# Design review: a nanobody against Shimwellia enterobactin synthase component D

The nanobody covers a largely helical surface of enterobactin synthase component D from Shimwellia. CDR1 and part of CDR2 meet a hydrophobic patch, while CDR3 lies among aromatic side chains, a glutamate and several basic residues.

Target sequence: MPAFIRNVTLSPHPHQPGALCCEVHFNPAAWQDTLFSQLGILRPAHLARAVPKRLAEYLAGRYACQQILRHWGITADITSGSNREPLWPPAVAGSLSHSAERALALLIPARYGLSPGVDIEMADARTLLSIASAIATPEEQAQFSTCGLTDYHGLLLTFSAKESLFKALYPQVGRYFGCDAAALYALDMAQQQFVLQLRETLAPAAVRGTLYRGNFSLTNGGVMTSLFCAG

Starting nanobody: EVQLVESGGGLVQPGGSLRLSCAASGRTSVLFPMGWFRQAPGKGRELVASIRVILGDAYYPDSVEGRFTISRDNAKRMVYLQMNSLRAEDTAVYYCAAGESTAFEDEYEYWGQGTQVTVSS

Predicted structure:
């Protein structure tokens, strides 16, 4: 295994039949300019002058996608659109995330009619708490103590859930929308589920009031969220 | 709407220091990834520092690594660029920039008007 790629885990998504997850642990300090060609991943023009850490994150994410695609016998490059969003081959819908030295891909065959969103997050606690009001309203934050969450994990979960929703809806919305476009409607700690409700209409099939259900898992310092939207 | 206003530019001698400030306004500006760019006459804009929202970590190209430091004060909605050991080649218009999302990195939607930094003996 190259020193750059430390570990690769390919697994079924625990809640969505047909979806696969791939997590890559990588070492940015082992970056070499030849890694794109060595791993068979197209180097994007928009990162021509990016620093090695950014290049490493991009490569590890595309490498995670490549492992899933190879498992399905698909040969395709995952390129970037005008808003830097991943461009999926027609047979596949997917979502990417990275945090620290981990990259995560979530892909599903297009025949399922679903658009995935996935997000992994870790935070500096002081930084996260300083932006609490930008992530969640007081009403949303009130749910954290009721559910037994610290403010750190409650905010990180809410931010990550909203990021996963953004990724899942982006193909049908086609533009950026932020944390204030949705509200944390409910949390189920026993089932590790969240529900987000749209505060505004974003697309014909994503109207104000629509509920989106997803799943989360918590670690000591981080969170992972995922969800699937029709579309 | 997001507005970015830079300040702190000026004339400085080689080896000197300057601190640039960027005031951000708008309801969700603290969630935007932030960066500083520069543009010398006849050249394209280049990134000189960026800072992520949640992790708070910073990135610098080799040309300024160890000399420039980006920081943000989320309570004041300010982003700073501390520039030390300035060289003639650092002469440029410096721009503050903000993205709209951490999901699709390296995309900056909002730009300030720029502040001139001139390093000359």
């Amino acid at each position: 295994m190259p020193a750059f790629i430390r570990n690769v885990t390919l697994s079924p998504h625990p809640h969505q039949p047909g979806a696969l997850c791939c997590e890559v642990h990588f070492n940015p300090a082992a970056w070499q300019d030849t890694l794109f060609s060595q791993l068979g991943i197209l180097r994007p023009a928009h990162l021509a002058r990016a620093v090695p850490k950014r290049l490493a994150e991009y490569l590890a994410g595309r490498y995670a996608c490549q492992q899933i695609l190879r498992h399905w016998g698909i040969t395709a490059d995952i390129t970037s659109g005008s808003n830097r969003e991943p461009l999926w081959p027609p047979a596949v819908a997917g979502s990417l995330s990275h945090s620290a030295e981990r990259a995560l891909a979530l892909l599903i065959p297009a025949r399922y009619g679903l658009s995935p969103g996935v997000d992994i997050e870790m935070a500096d606690a002081r930084t996260l708490l300083s932006i609490a009001s930008a992530i969640a309203t007081p009403e949303e934050q009130a749910q954290f103590s009721t559910c037994g969450l610290t403010d750190y994990h409650g905010l990180l979960l809410t931010f990550s859930a909203k990021e996963s929703l953004f990724k899942a809806l982006y193909p049908q919305v086609g533009r950026y929308f932020g944390c204030d476009a949705a509200a944390l409607y409910a949390l189920d700690m026993a089932q590790q589920q969240f529900v987000l409700q749209l505060r505004e209409t974003l697309a014909p099939a994503a109207v104000r009031g629509t509920l989106y259900r997803g799943n989360f898992s918590l670690t000591n310092g981080g969170v992972m969220t995922s969800l699937f939207c029709a579309g | 709407e997001v507005q970015l206003v830079e300040s702190g530019g000026g004339l400085v001698q080689p080896g000197g220091s300057l601190r640039l400030s960027c005031a951000a306004s708008g309801r969700t500006s603290v969630l935007f990834p932030m960066g500083w760019f520069r543009q010398a006459p006849g050249k394209g804009r280049e990134l000189v520092a960026s800072i992520r929202v949640i992790l708070g970590d910073a990135y610098y190209p080799d040309s300024v690594e160890g000399r420039f430091t980006i920081s943000r004060d989320n309570a004041k909605r300010m982003v700073y660029l501390q520039m030390n050991s300035l060289r003639a080649e650092d002469t440029a218009v410096y721009y503050c920039a903000a993205g709209e999302s951490t999901a699709f990195e390296d995309e900056y939607e909002y730009w300030g008007q720029g502040t001139q930094v001139t390093v000359s003996s």

All structures and binding outcomes here are predictions, with no affinity measurements behind them. Residues are numbered sequentially along each chain, not by an antibody scheme. Each mutant is compared with the parent sequence, meaning the best design so far.

## CDR1 and the hydrophobic patch

L31A sends computed binding sharply down. In the parent sequence, this CDR1 leucine rests against target A134, F159 and C179; with alanine, the nanobody has no reliable placement. A methyl group probably cannot fill the nonpolar space that leucine occupies, and L31 stays.

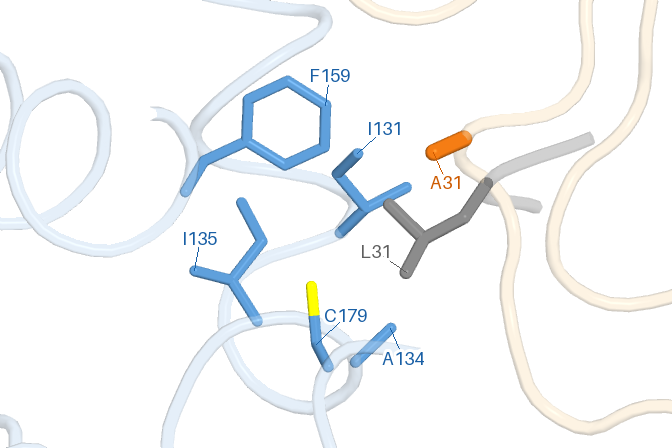
L31A beside target A134, F159 and C179, with the old side chain in gray, the new in orange and target residues in blue. Here and below, any dashes link polar atoms that lie close in one sampled model; the text follows the consensus of the predictions, so the two can differ.

## CDR3 around target E163 and Y176

With S101D, predicted binding is greatly reduced. The CDR3 serine sits against target Y176, whereas the mutant yields no dependable complex. Aspartate may be too large here, or its charge may be unwelcome near target E163.

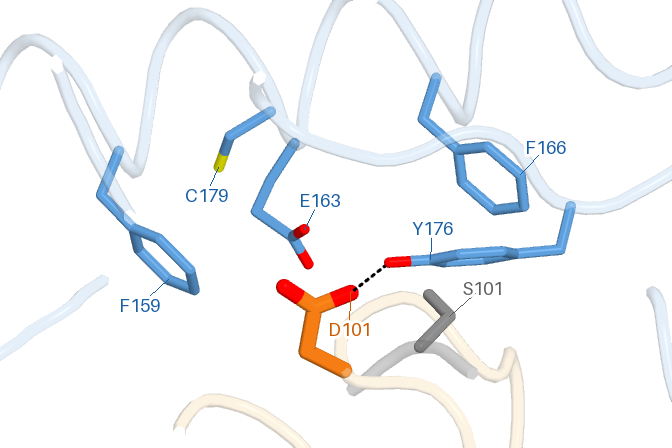
S101D with target E163, F166 and Y176.

T102S is a better predicted binder and becomes the parent sequence. Both side chains hydrogen-bond to target E163, and binder F32 gains a contact with target Y176. Removing threonine's methyl group plausibly lets CDR3 settle more comfortably while keeping its hydroxyl.

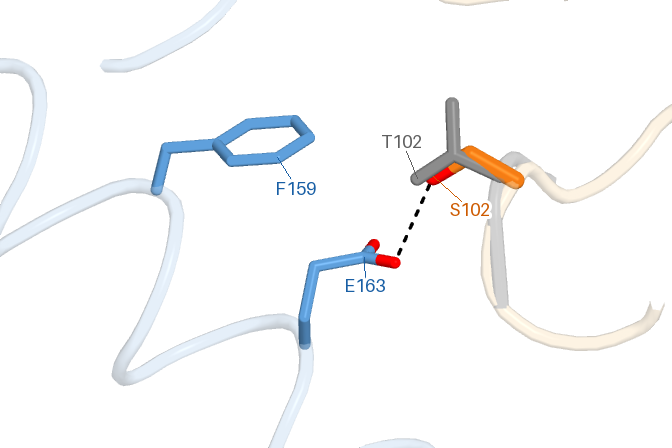
T102S with target F159 and E163.

The mutant L55E + S101D + A103I + F104I is inferior by the score. In CDR2, position 55 trades packing against target A100 and M122 for a like-charge approach to target E121. The three CDR3 positions lose their stable contacts, which in the parent span target R84, E85, P86, F166, K167, Y170 and Y176. Binder E105 also loses its salt bridge to target R54. The loss of CDR3 packing probably matters, but no single mutation can be blamed, and none is kept.

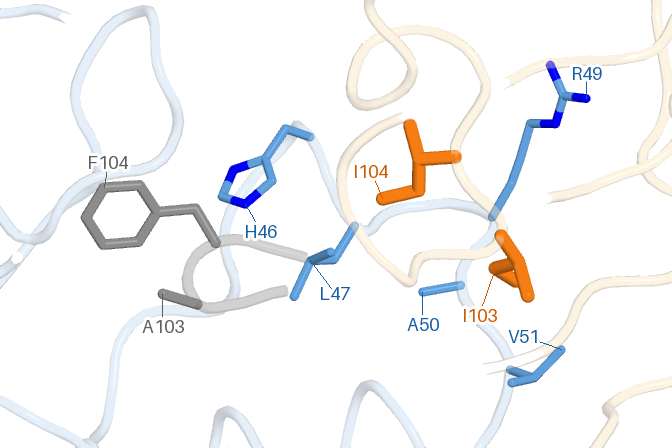
F104I and A103I, with the old binder laid onto the new pose, near target H46, L47, R49 and V51.

S101L makes a far poorer predicted binder. In the current parent, the serine nestles against target F166 and Y176; the leucine mutant cannot be placed with confidence. Since a charged and a nonpolar replacement both fare badly, limited room is the simplest inference.

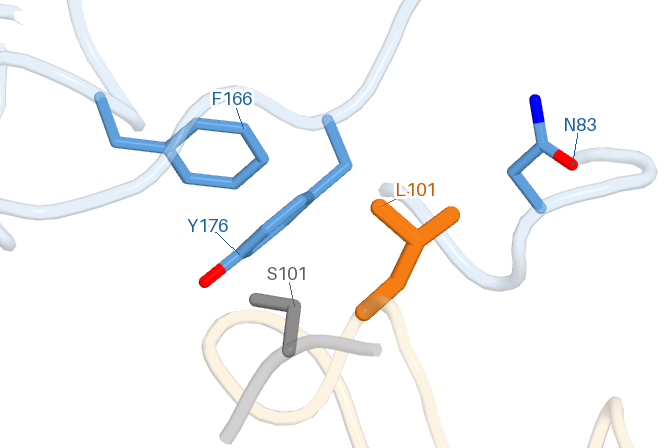
S101L with target N83, F166 and Y176.

## The basic edge and neighboring loops

Computed binding goes down with D106N. The CDR3 aspartate touches target L47 and forms a salt bridge with target R54, while asparagine lies against target R84 instead. Hydrogen bonds from binder Y59 to target E57 and from the binder E100 backbone to target Y176 also disappear. The side chains are similar in size, so the charge probably helps hold the loop in position. D106 stays.

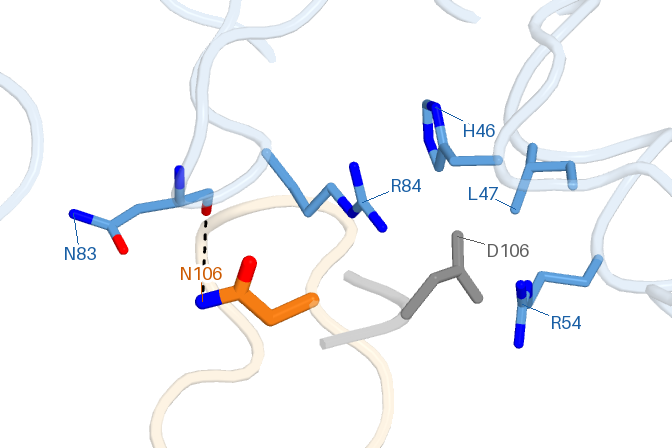
D106N with target L47, R54 and R84.

For L31G + R52F + Y59A + E105Q, predicted binding is severely reduced. In the parent, binder L31 contacts target A134 and C179, binder R52 and Y59 make a salt bridge and a hydrogen bond to target E57, and binder E105 pairs with target R54. The mutations strip packing or polar groups from all three CDRs, and no credible pose remains. Their separate costs cannot be resolved.

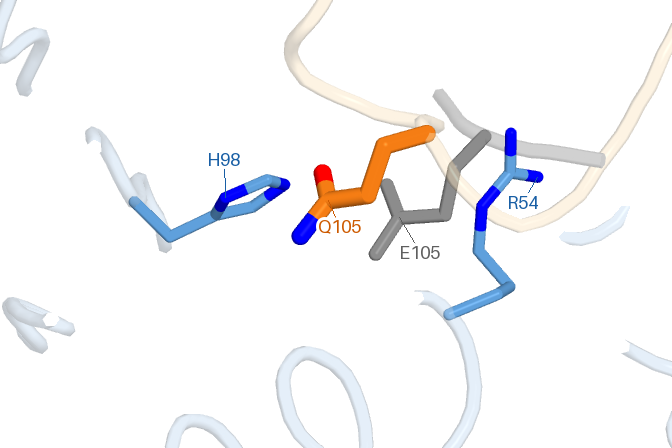
E105Q with target R54 and H98.

## CDR1, CDR2 and the aromatic contacts

F32L leaves computed binding about level, so the parent is retained. The CDR1 phenylalanine leans on target Y176, while leucine finds no lasting partner, and the binder E100 backbone loses its hydrogen bond to the same tyrosine. Neither contact appears essential in this setting.

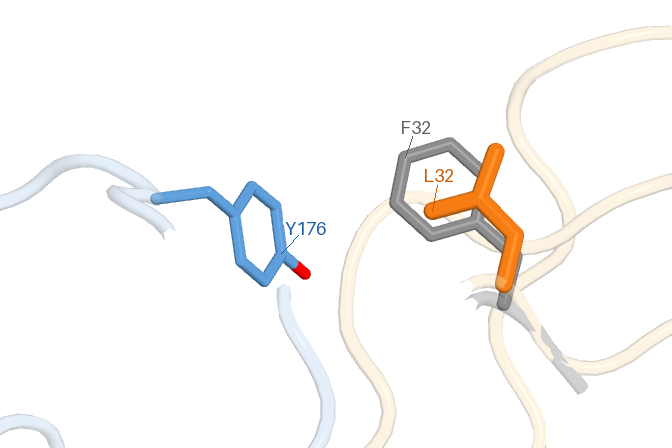
F32L with target Y176.

R52Y is far inferior by the score. The CDR2 arginine forms a salt bridge with target E57, and the tyrosine mutant has no trustworthy pose. The cause could be the lost positive charge or a rigid ring that fits poorly where a flexible chain sits.

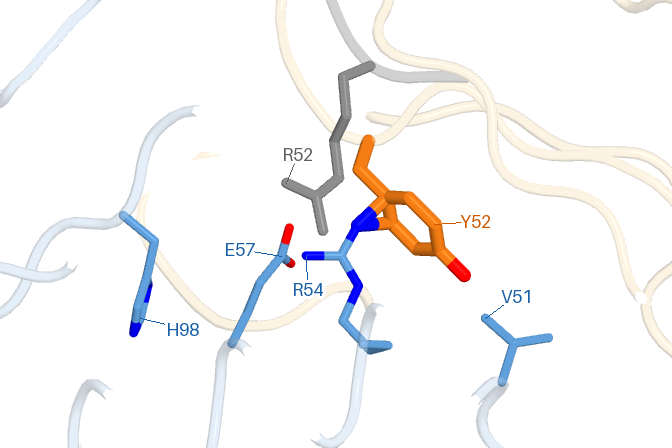
R52Y with target V51, R54, E57 and H98.

With V53R, computed binding drops steeply. This CDR2 valine only grazes target T127 and I131, yet arginine leaves the complex without a convincing arrangement. Such light contacts do not explain the result, although a long, charged side chain may crowd the interface or disturb the loop.

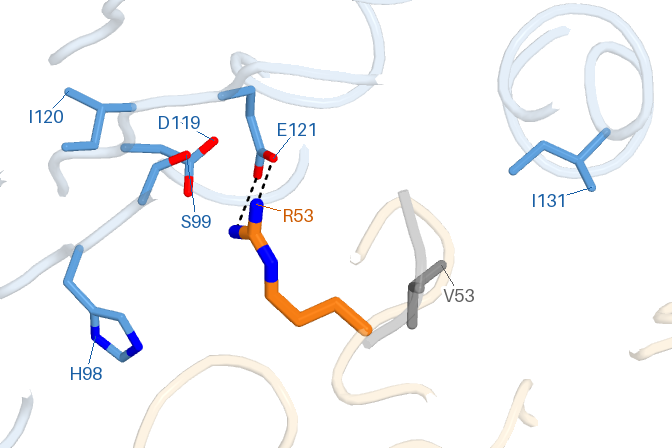
V53R with target H98, D119, E121 and I131.

F104H gives a poorer predicted binder. The CDR3 phenylalanine lies among target R84, E85, P86, F166 and Y170. Histidine keeps target E85, F166 and Y170 but loses the others, suggesting that a smaller, more polar ring fills this pocket less well.

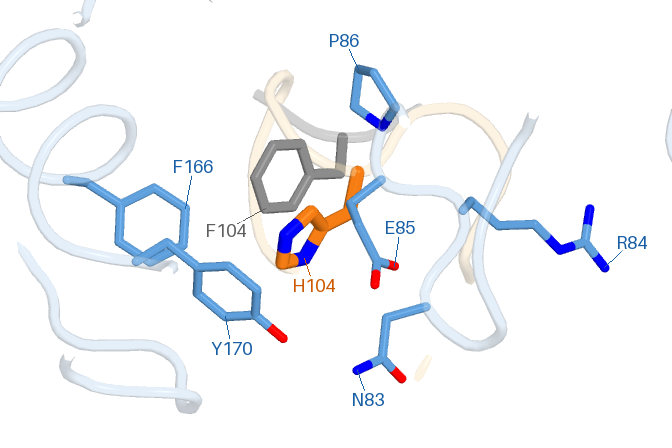
F104H with target R84, E85, P86, F166 and Y170.

Predicted binding is reduced by F32E. The contact with target Y176 goes and the pose shifts: binder L31 leaves target A134 and C179, while binder V30 moves onto target A134 and F159. Leucine at position 32 also loses the tyrosine contact without a clear penalty, so the likelier problem is a charge that unsettles CDR1. The parent still carries only T102S.

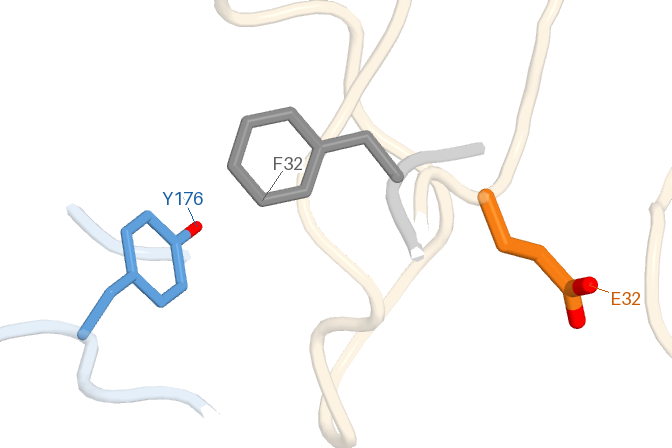
F32E with target Y176.

## The CDR2 turn and the CDR3 pocket

L55N improves predicted binding and is carried forward. The CDR2 leucine presses against target A100 and M122, whereas asparagine just brushes target M122, A123 and D124. Binder D106 gains contact with target H46, and binder D57 loses its salt bridge to target K53. These contacts offer no clear explanation, though asparagine may suit the turn's backbone better.

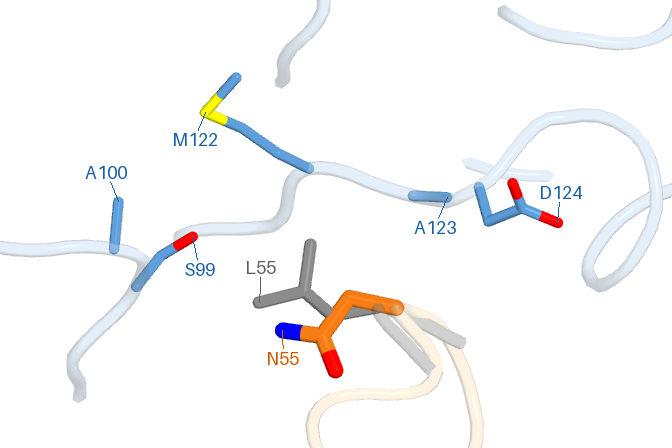
L55N with target A100, M122, A123 and D124.

After N55D, predicted binding is essentially unchanged, and the parent keeps asparagine. Aspartate skims the same target residues, M122 to D124. Binder D57 regains its bridge to target K53, while binder R52 loses both its bridge to target E57 and a like-charge approach to target R54. These changes may offset one another. They also suggest that losing the salt bridge does not fully explain R52Y.

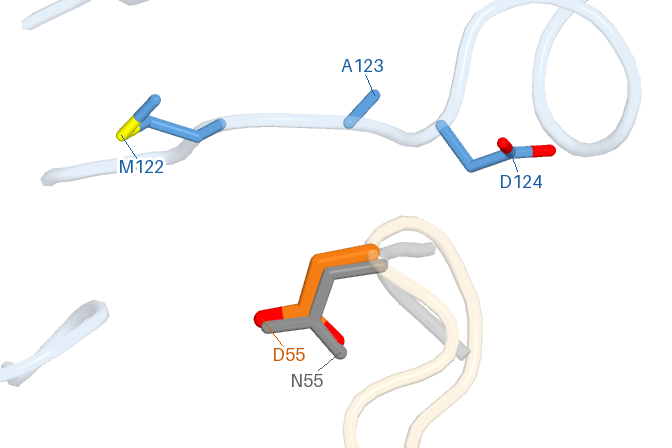
N55D with target M122, A123 and D124.

S29T + N55D + F104W + E107L is superior by the score and becomes the parent sequence. Tryptophan keeps all of phenylalanine's partners and also reaches target K167. Binder L107 replaces a salt bridge to target R84 with packing against target N83 and R84. Position 29 in CDR1 has no persistent target contact before or after, and N55D brings the same exchange of salt bridges as it does alone. Fuller CDR3 packing is a plausible source of the gain, but neither CDR3 mutation is tested by itself.

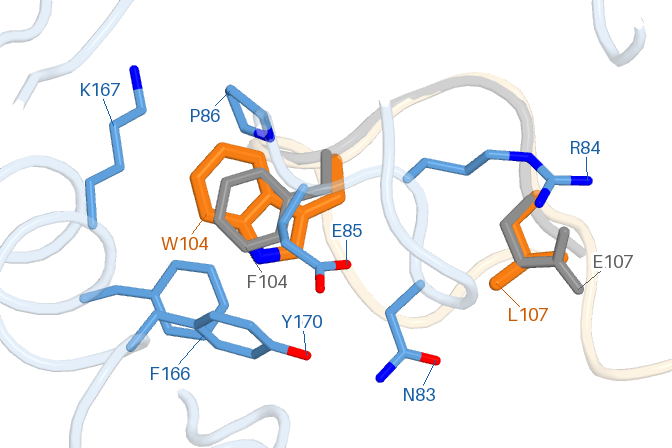
F104W and E107L with target N83, R84, F166, K167 and Y170.

## The interface as a whole

The best design carries S29T + L55D + T102S + F104W + E107L relative to the start. It is a far better predicted binder than the starting nanobody, and its interface is modelled with confidence.

Final nanobody: EVQLVESGGGLVQPGGSLRLSCAASGRTTVLFPMGWFRQAPGKGRELVASIRVIDGDAYYPDSVEGRFTISRDNAKRMVYLQMNSLRAEDTAVYYCAAGESSAWEDLYEYWGQGTQVTVSS

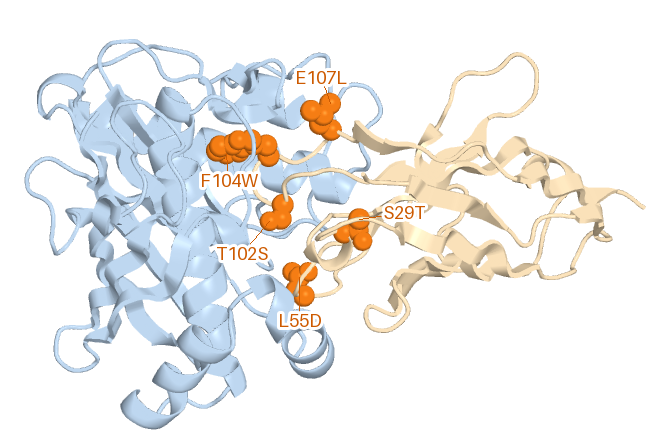
The final complex, with the target in pale blue, the binder in pale orange and side chains that differ from the start as orange spheres.

The predictions favor a binder that covers the hydrophobic patch with substantial aliphatic side chains. Binder L31 sits on target A134 and C179, and binder I54 on target A123, L128 and F159, although the latter position is never varied. In CDR3, they favor serines at 101 and 102, the first against target Y176 and the second hydrogen-bonded to target E163. Position 104 suits a large aromatic ring spanning target P86, F166 and Y170, and leucine is accepted at 107 alongside that tryptophan.

At the basic edge, the modelled interface pairs acidic binder residues with target cations: binder D106 and E105 with target R54, and binder D57 with target K53. Of these, only D106 is supported by a single mutation. Binder position 55 does best with a short polar side chain, asparagine or aspartate, while position 32 tolerates either phenylalanine or leucine.

In the binder, the predictions argue against trimming L31, enlarging S101, neutralizing D106, replacing R52 with an aromatic ring, or introducing glutamate at 32, arginine at 53 or histidine at 104.